Nanobody recognition of a bacterial anti-sigma factor antagonist

The target is a bacterial anti-sigma factor antagonist with the sequence: MDIKVSISDKVARMSLGGRFDFSAHKEFRDTTEQLLLRDEVSELDVDLAAVNYVDSSALGMLLMLRDKARNARREIRLSRCSPPVRQVLDIANFGKLFRIE

The starting nanobody, numbered sequentially along its chain, is: EVQLVESGGGLVQPGGSLRLSCAASRFGFLFLFLYWVRQAPGKGLEWVSEINSFTGDTKYPDSVKGRFTISRDNAKNTLYLQMNSLRPEDTAVYYCAAQGLVLSGGKPSLGSEYRGQGTLVTVSS

This is the structural model for those sequences.
Amino acid sequence: MDIKVSISDKVARMSLGGRFDFSAHKEFRDTTEQLLLRDEVSELDVDLAAVNYVDSSALGMLLMLRDKARNARREIRLSRCSPPVRQVLDIANFGKLFRIE
Amino acid sequence: EVQLVESGGGLVQPGGSLRLSCAASRFGFLFLFLYWVRQAPGKGLEWVSEINSFTGDTKYPDSVKGRFTISRDNAKNTLYLQMNSLRPEDTAVYYCAAQGLVLSGGKPSLGSEYRGQGTLVTVSS
């Protein structure tokens, strides 16, 4: 999985590409922890447009990120979900947990 | 690999209570659904409770609603079933199970189901 980060207007956009599963956990954790240490970042935007594989472990990693962001007083959103990715989020009822745009 | 081990079964009188436990080598958020099924003597599998591991939402069939409570402790990788007001028809082997959600290029589907070896609950005078 590729993670590309851009920061603009206090939003760190994390563009995930390819296979989002547990094999990506170290890179995902390390990237998100570094972003949450940056004072200029007030919101994380997890951009899912290029994700073509996602499973329950990836959803769990998003939930852990949500908890970390909340403890660090940062906002988080999920964005640019393809229809099949959005269906995964709907089946998991992630709208209860995340702002999805 | 994930291994599930149930415990807490035994003999109990009608109206009694038992708490079943399911220890996993790892749960975490690897699975979307955690659940209990049971198999009474000579019967098929019957679903008796489910929890969404992300939201905490629970579901029960009418046969056990109000009497059974599913819960989990993620720190201990343990799933629980609290069974109250037990009836003779609750006699069964109880299995815990876990199932993930997978998207692989198409429509989302349920992943592999993991199920333990079961624990026997007997409700009898």

All structures and changes in binding described here come from computer prediction, with no laboratory measurement behind them.

The first mutant, F54L in the nanobody's CDR2, is predicted to be strongly deleterious. In the starting design, which serves as the template, F54 rests against target S56, L59, G60, L63 and F94. With leucine, the complex cannot be modelled reliably. This largely nonpolar, helical patch probably needs the broad face of the ring, so F54 stays.

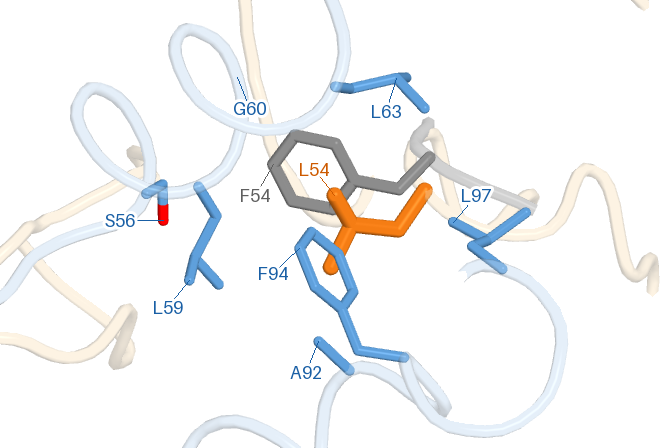
F54L overlaid on the template's pose, with the old side chain in gray, the new one in orange and target residues, including L59, L63 and F94, in blue. Here and below, any dashes link polar atoms that lie close in one sampled model; the discussion ignores those that don't recur across predictions.

F29Y/L30N, in CDR1, is predicted to be beneficial. Tyrosine keeps the contacts of F29 with target G60 and M64 and also reaches L63. Asparagine forms a hydrogen bond to target S57, where leucine only grazed S56 and S57. A polar side chain plausibly suits these serines, although either edit could account for the gain. This mutant becomes the template.

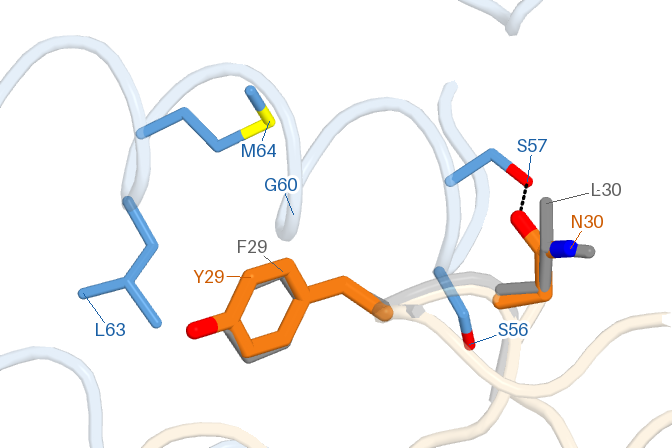
F29Y/L30N beside target S56, S57, G60, L63 and M64.

A benefit is also predicted for L32A in CDR1. Leucine lay against target A92, whereas alanine just brushes target S56. Meanwhile, binder F33 gains contact with target I91, and binder F54 with target A92. Trimming the side chain may let these rings settle against the target helix. A32 joins the template.

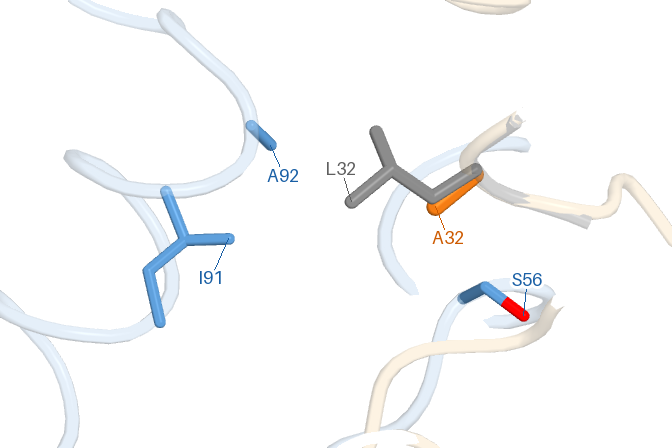
L32A with target S56, I91 and A92.

The mutant D57P/S104N is predicted to be highly deleterious and is set aside. In the template, D57 of CDR2 forms a salt bridge with target K96, and S104 of CDR3 touches target Y53. The mutant has no dependable binding geometry. Proline removes the charge and restricts the backbone, a plausible cause, but its effect cannot be separated from that of S104N.

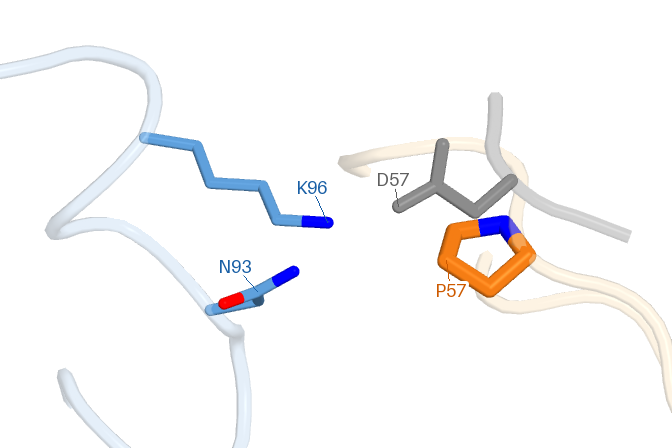
D57P near target N93 and K96.

For L101W in CDR3, the prediction is strongly deleterious. L101 fits against target V88, I91 and A92 while its backbone hydrogen-bonds to that of target S56. No convincing complex emerges with tryptophan, whose indole may be too large for a site where the main chain is also held in place.

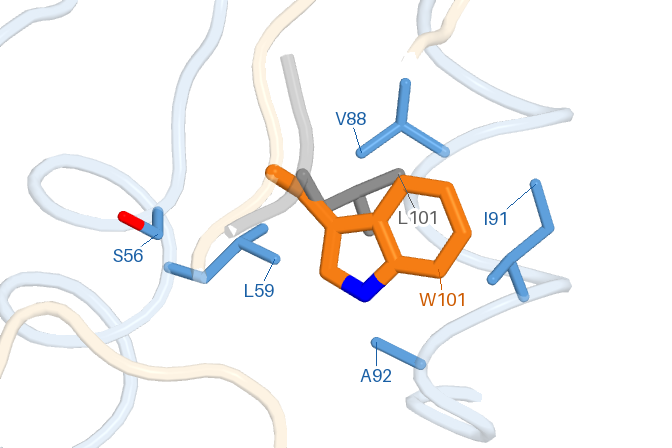
L101W among target S56, L59, V88, I91 and A92.

Enlarging the CDR2 ring with F54W is predicted to be very deleterious. Tryptophan touches the same target residues as phenylalanine, namely S56, L59, L63, A92 and F94, so the contacts do not explain the loss. Together with F54L, the result suggests a site sensitive to shape as well as hydrophobicity.

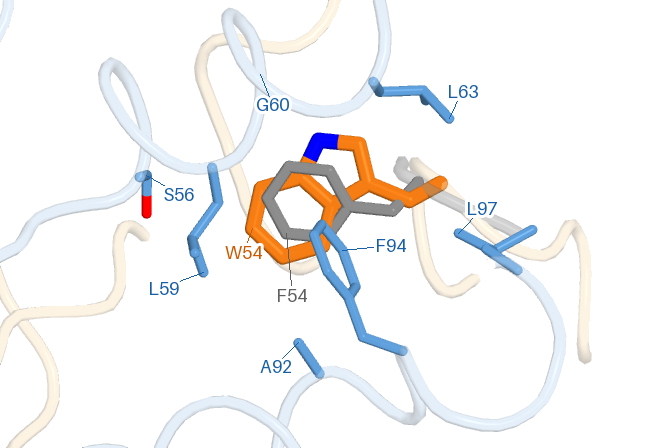
F54W against target S56, L59, L63, A92 and F94.

The reversion Y29F is predicted to be neutral. In the current template's model, Y29 only skims target S57, and phenylalanine makes no persistent contact. The hydroxyl appears dispensable, which hints that L30N mattered more in the earlier pair. The template retains Y29.

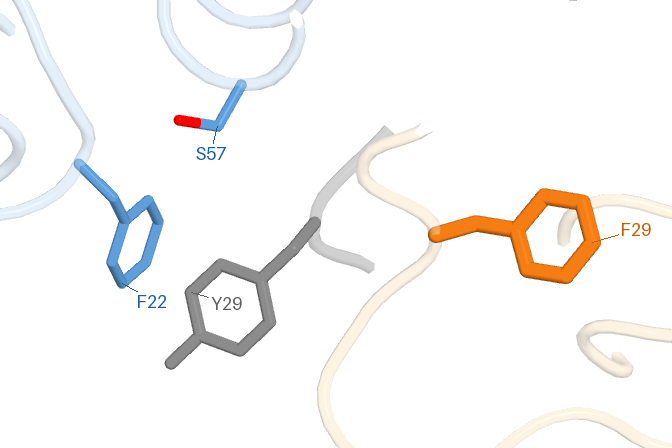
Y29F with target F22 and S57.

L101Q has a strongly deleterious predicted effect. Leucine's packing against target V88, I91 and A92 gives way to a complex too uncertain to interpret. Glutamine is close to leucine in size, so the likely difficulty is burying a polar amide against nonpolar side chains.

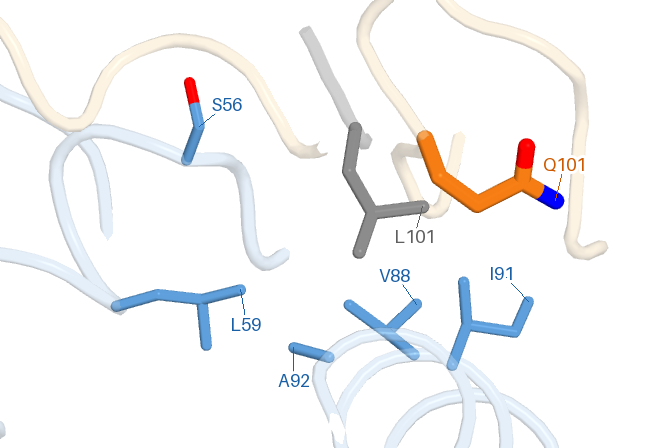
L101Q beside target S56, V88, I91 and A92.

N30H comes out neutral in the prediction and is not adopted. In this template, N30 makes a backbone-mediated hydrogen bond with target S56, while histidine bonds to target S57. One polar interaction seems to substitute for the other.

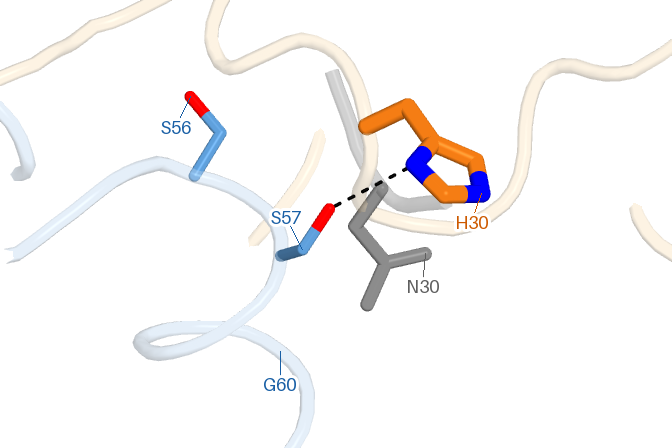
N30H near target S56, S57 and G60.

The CDR3 mutant S104D/P108V is likewise predicted to be neutral. Aspartate lies against target Y53 as serine did, and valine keeps proline's contacts with target Q87 and V88 while adding P84. The wider contact brings no evident advantage, and the template is unchanged.

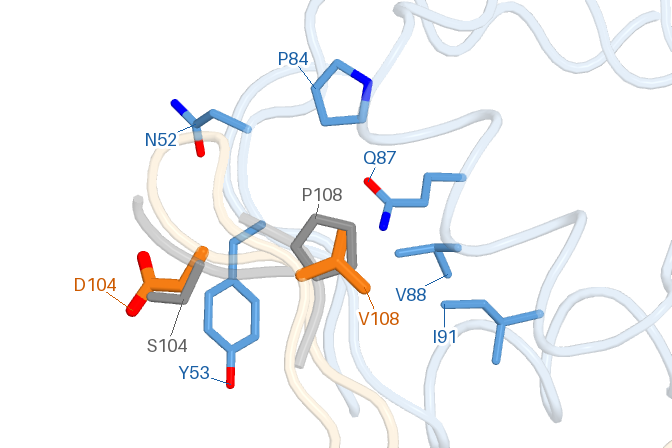
S104D/P108V with target Y53, P84, Q87 and V88.

L101Y is predicted to be severely deleterious. With tyrosine replacing the leucine that meets target V88, I91 and A92, the nanobody cannot be placed with confidence. Tryptophan, glutamine and tyrosine all fare badly here, suggesting that the site needs a side chain both compact and nonpolar.

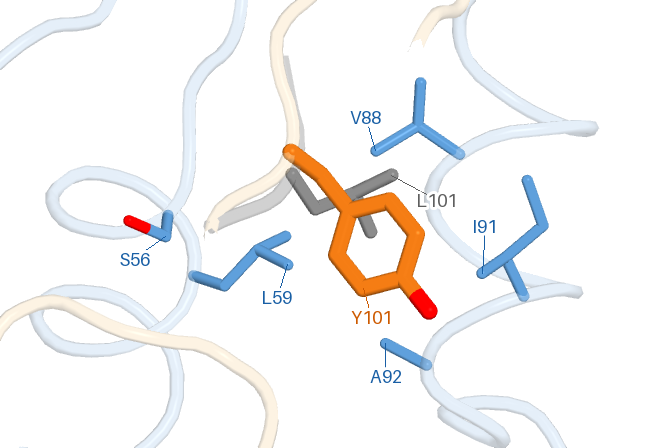
L101Y among target S56, L59, V88, I91 and A92.

A large deleterious effect is predicted for P108L. Leucine retains proline's contacts with target Q87 and V88 and adds I91, but binder L101 loses target V88, and binder V102 loses target D55. Since valine was tolerated alongside S104D, loss of the proline ring is an unlikely explanation by itself. The longer leucine may instead push the rest of CDR3 out of position.

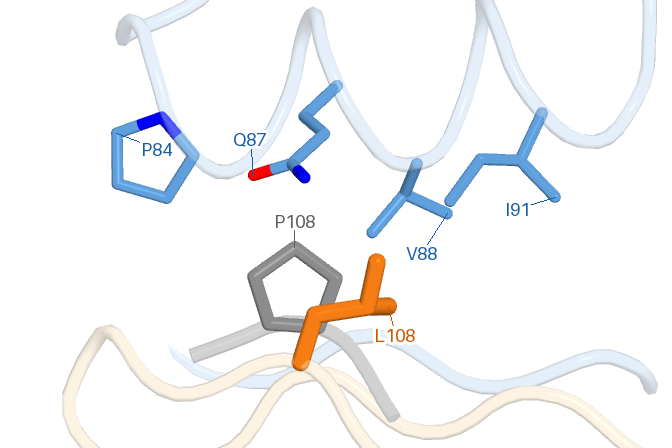
P108L beside target P84, Q87, V88 and I91.

Q99R, in CDR3, is predicted to be beneficial. Neither glutamine nor arginine touches the target consistently, so direct contacts do not account for the gain. An influence on loop conformation or overall charge is possible. R99 is carried into the template.

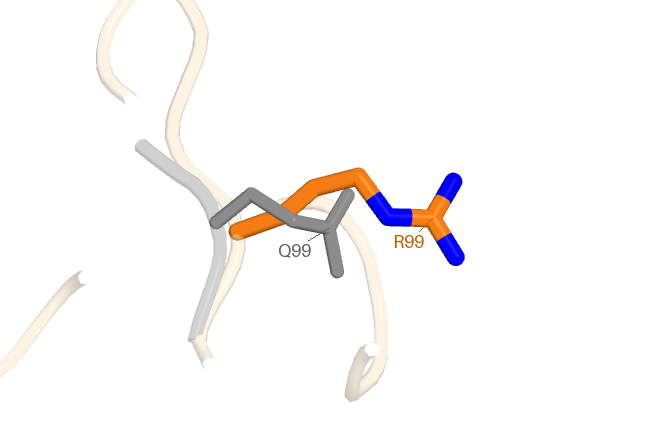
Q99R, with no target residue close enough to be drawn.

The prediction for N30T is neutral, and N30 stays. In the updated template, asparagine makes only glancing contact with target S56 and S57, and threonine does the same. As with histidine, this lightly engaged position appears to accept polar side chains of different shapes.

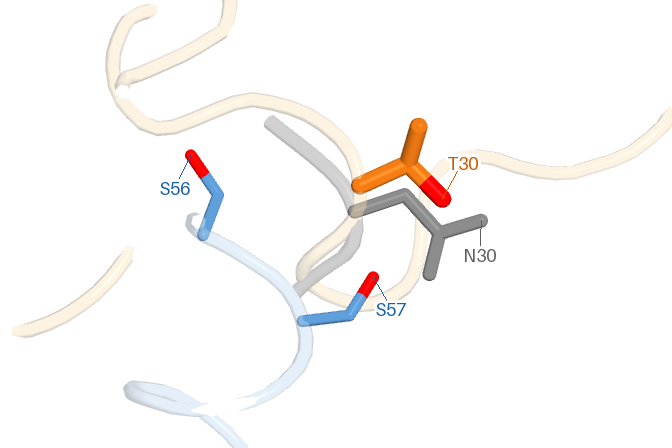
N30T next to target S56 and S57.

V102W in CDR3 is also predicted to be neutral. Both side chains lie against target Y53 and D55, but neighboring contacts shift. Binder L103 gains target Y53 and loses V85, binder P108 gains target I91, and binder L101 and S104 lose target A92 and Y53, respectively. There seems to be room for a large ring, with gains and losses roughly balancing. The template keeps valine.

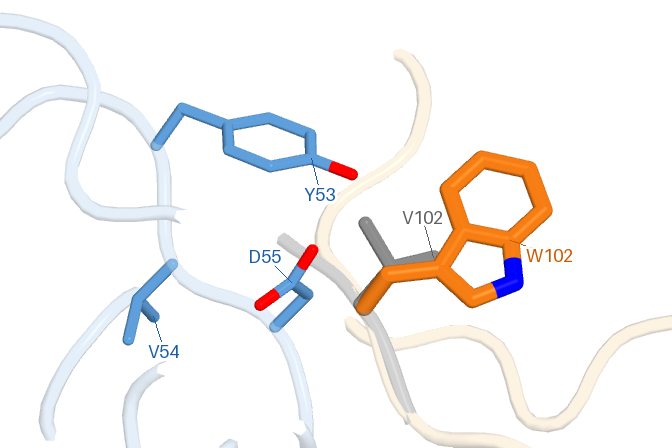
V102W alongside target Y53, V54 and D55.

In CDR1, Y29L/F33D is predicted to be strongly deleterious. In this template, Y29 meets target G60 and L63 and shares a backbone hydrogen bond with target S57, while binder F33 covers target I91. The mutant yields no trustworthy arrangement of the two proteins. Placing a carboxylate against isoleucine is probably costly, but losing the ring at position 29 may also contribute.

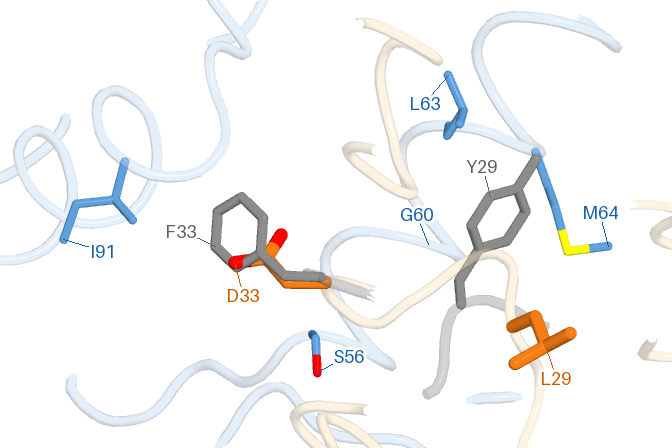
Y29L/F33D overlaid on the template's pose, with target G60, L63, M64 and I91.

Combining Y29F/P108V gives a neutral prediction. Phenylalanine preserves the packing against target G60 and L63, and valine that against target Q87 and V88, although binder L103 loses target V88. This agrees with the earlier tolerance of both edits, and neither is kept.

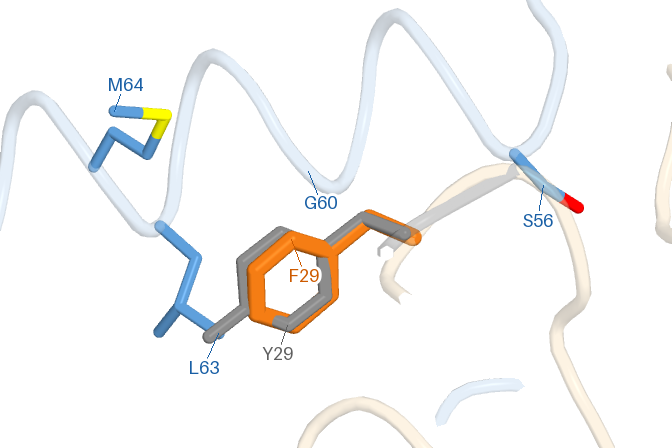
Y29F with target S56, G60, L63 and M64.

A32G/L103S is predicted to be highly deleterious. Glycine, like alanine, scarcely reaches target S56. In CDR3, serine keeps the backbone pairing with target V54 and adds a hydrogen bond to that backbone, but gives up leucine's packing against target V54, P84, V85 and V88. Binder Y29 also loses its bond to target S57, and binder V102 and S104 lose target D55 and Y53. The added hydrogen bond probably cannot repay the lost nonpolar burial, though glycine may also loosen CDR1.

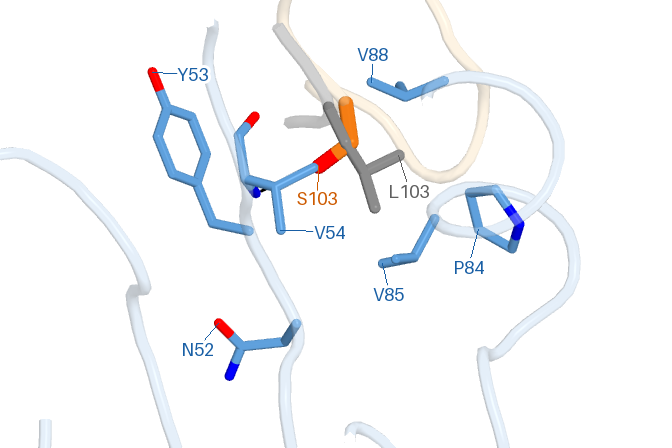
L103S among target Y53, V54, P84, V85 and V88.

The best design is therefore the template carrying F29Y/L30N/L32A/Q99R. Its interface is modelled with confidence, and it is predicted to bind far better than the starting nanobody. Its sequence is: EVQLVESGGGLVQPGGSLRLSCAASRFGYNFAFLYWVRQAPGKGLEWVSEINSFTGDTKYPDSVKGRFTISRDNAKNTLYLQMNSLRPEDTAVYYCAARGLVLSGGKPSLGSEYRGQGTLVTVSS

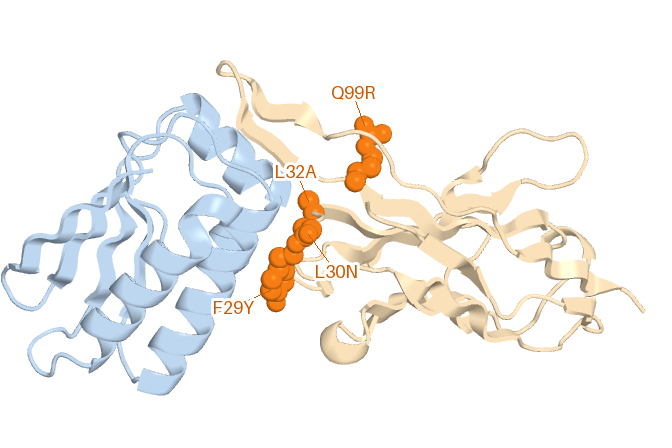
The whole final complex, with the target in pale blue, the binder in pale orange and the side chains that differ from the start as orange spheres.

The predictions favor a binder that covers this target's nonpolar helical surface with closely fitted side chains. At binder position 54, phenylalanine is preferred to leucine or tryptophan against target L59, L63, A92 and F94. At position 101, a compact, nonpolar leucine suits target V88, I91 and A92, and the backbones of binder L101 and L103 pair with those of target S56 and V54. Binder L103 against target V54, P84, V85 and V88, binder F33 against target I91, and the salt bridge from binder D57 to target K96 also appear worth preserving, although that evidence comes from paired edits.

Around this core, the predictions favor a small alanine at binder position 32 and arginine at 99. They accept tyrosine or phenylalanine at 29, several polar residues at 30, valine or tryptophan at 102, serine or aspartate at 104, and proline or valine at 108. They disfavor extra bulk at 54 or 101, leucine at 108, and polar replacements for the side chains that cover the target's hydrophobic surface.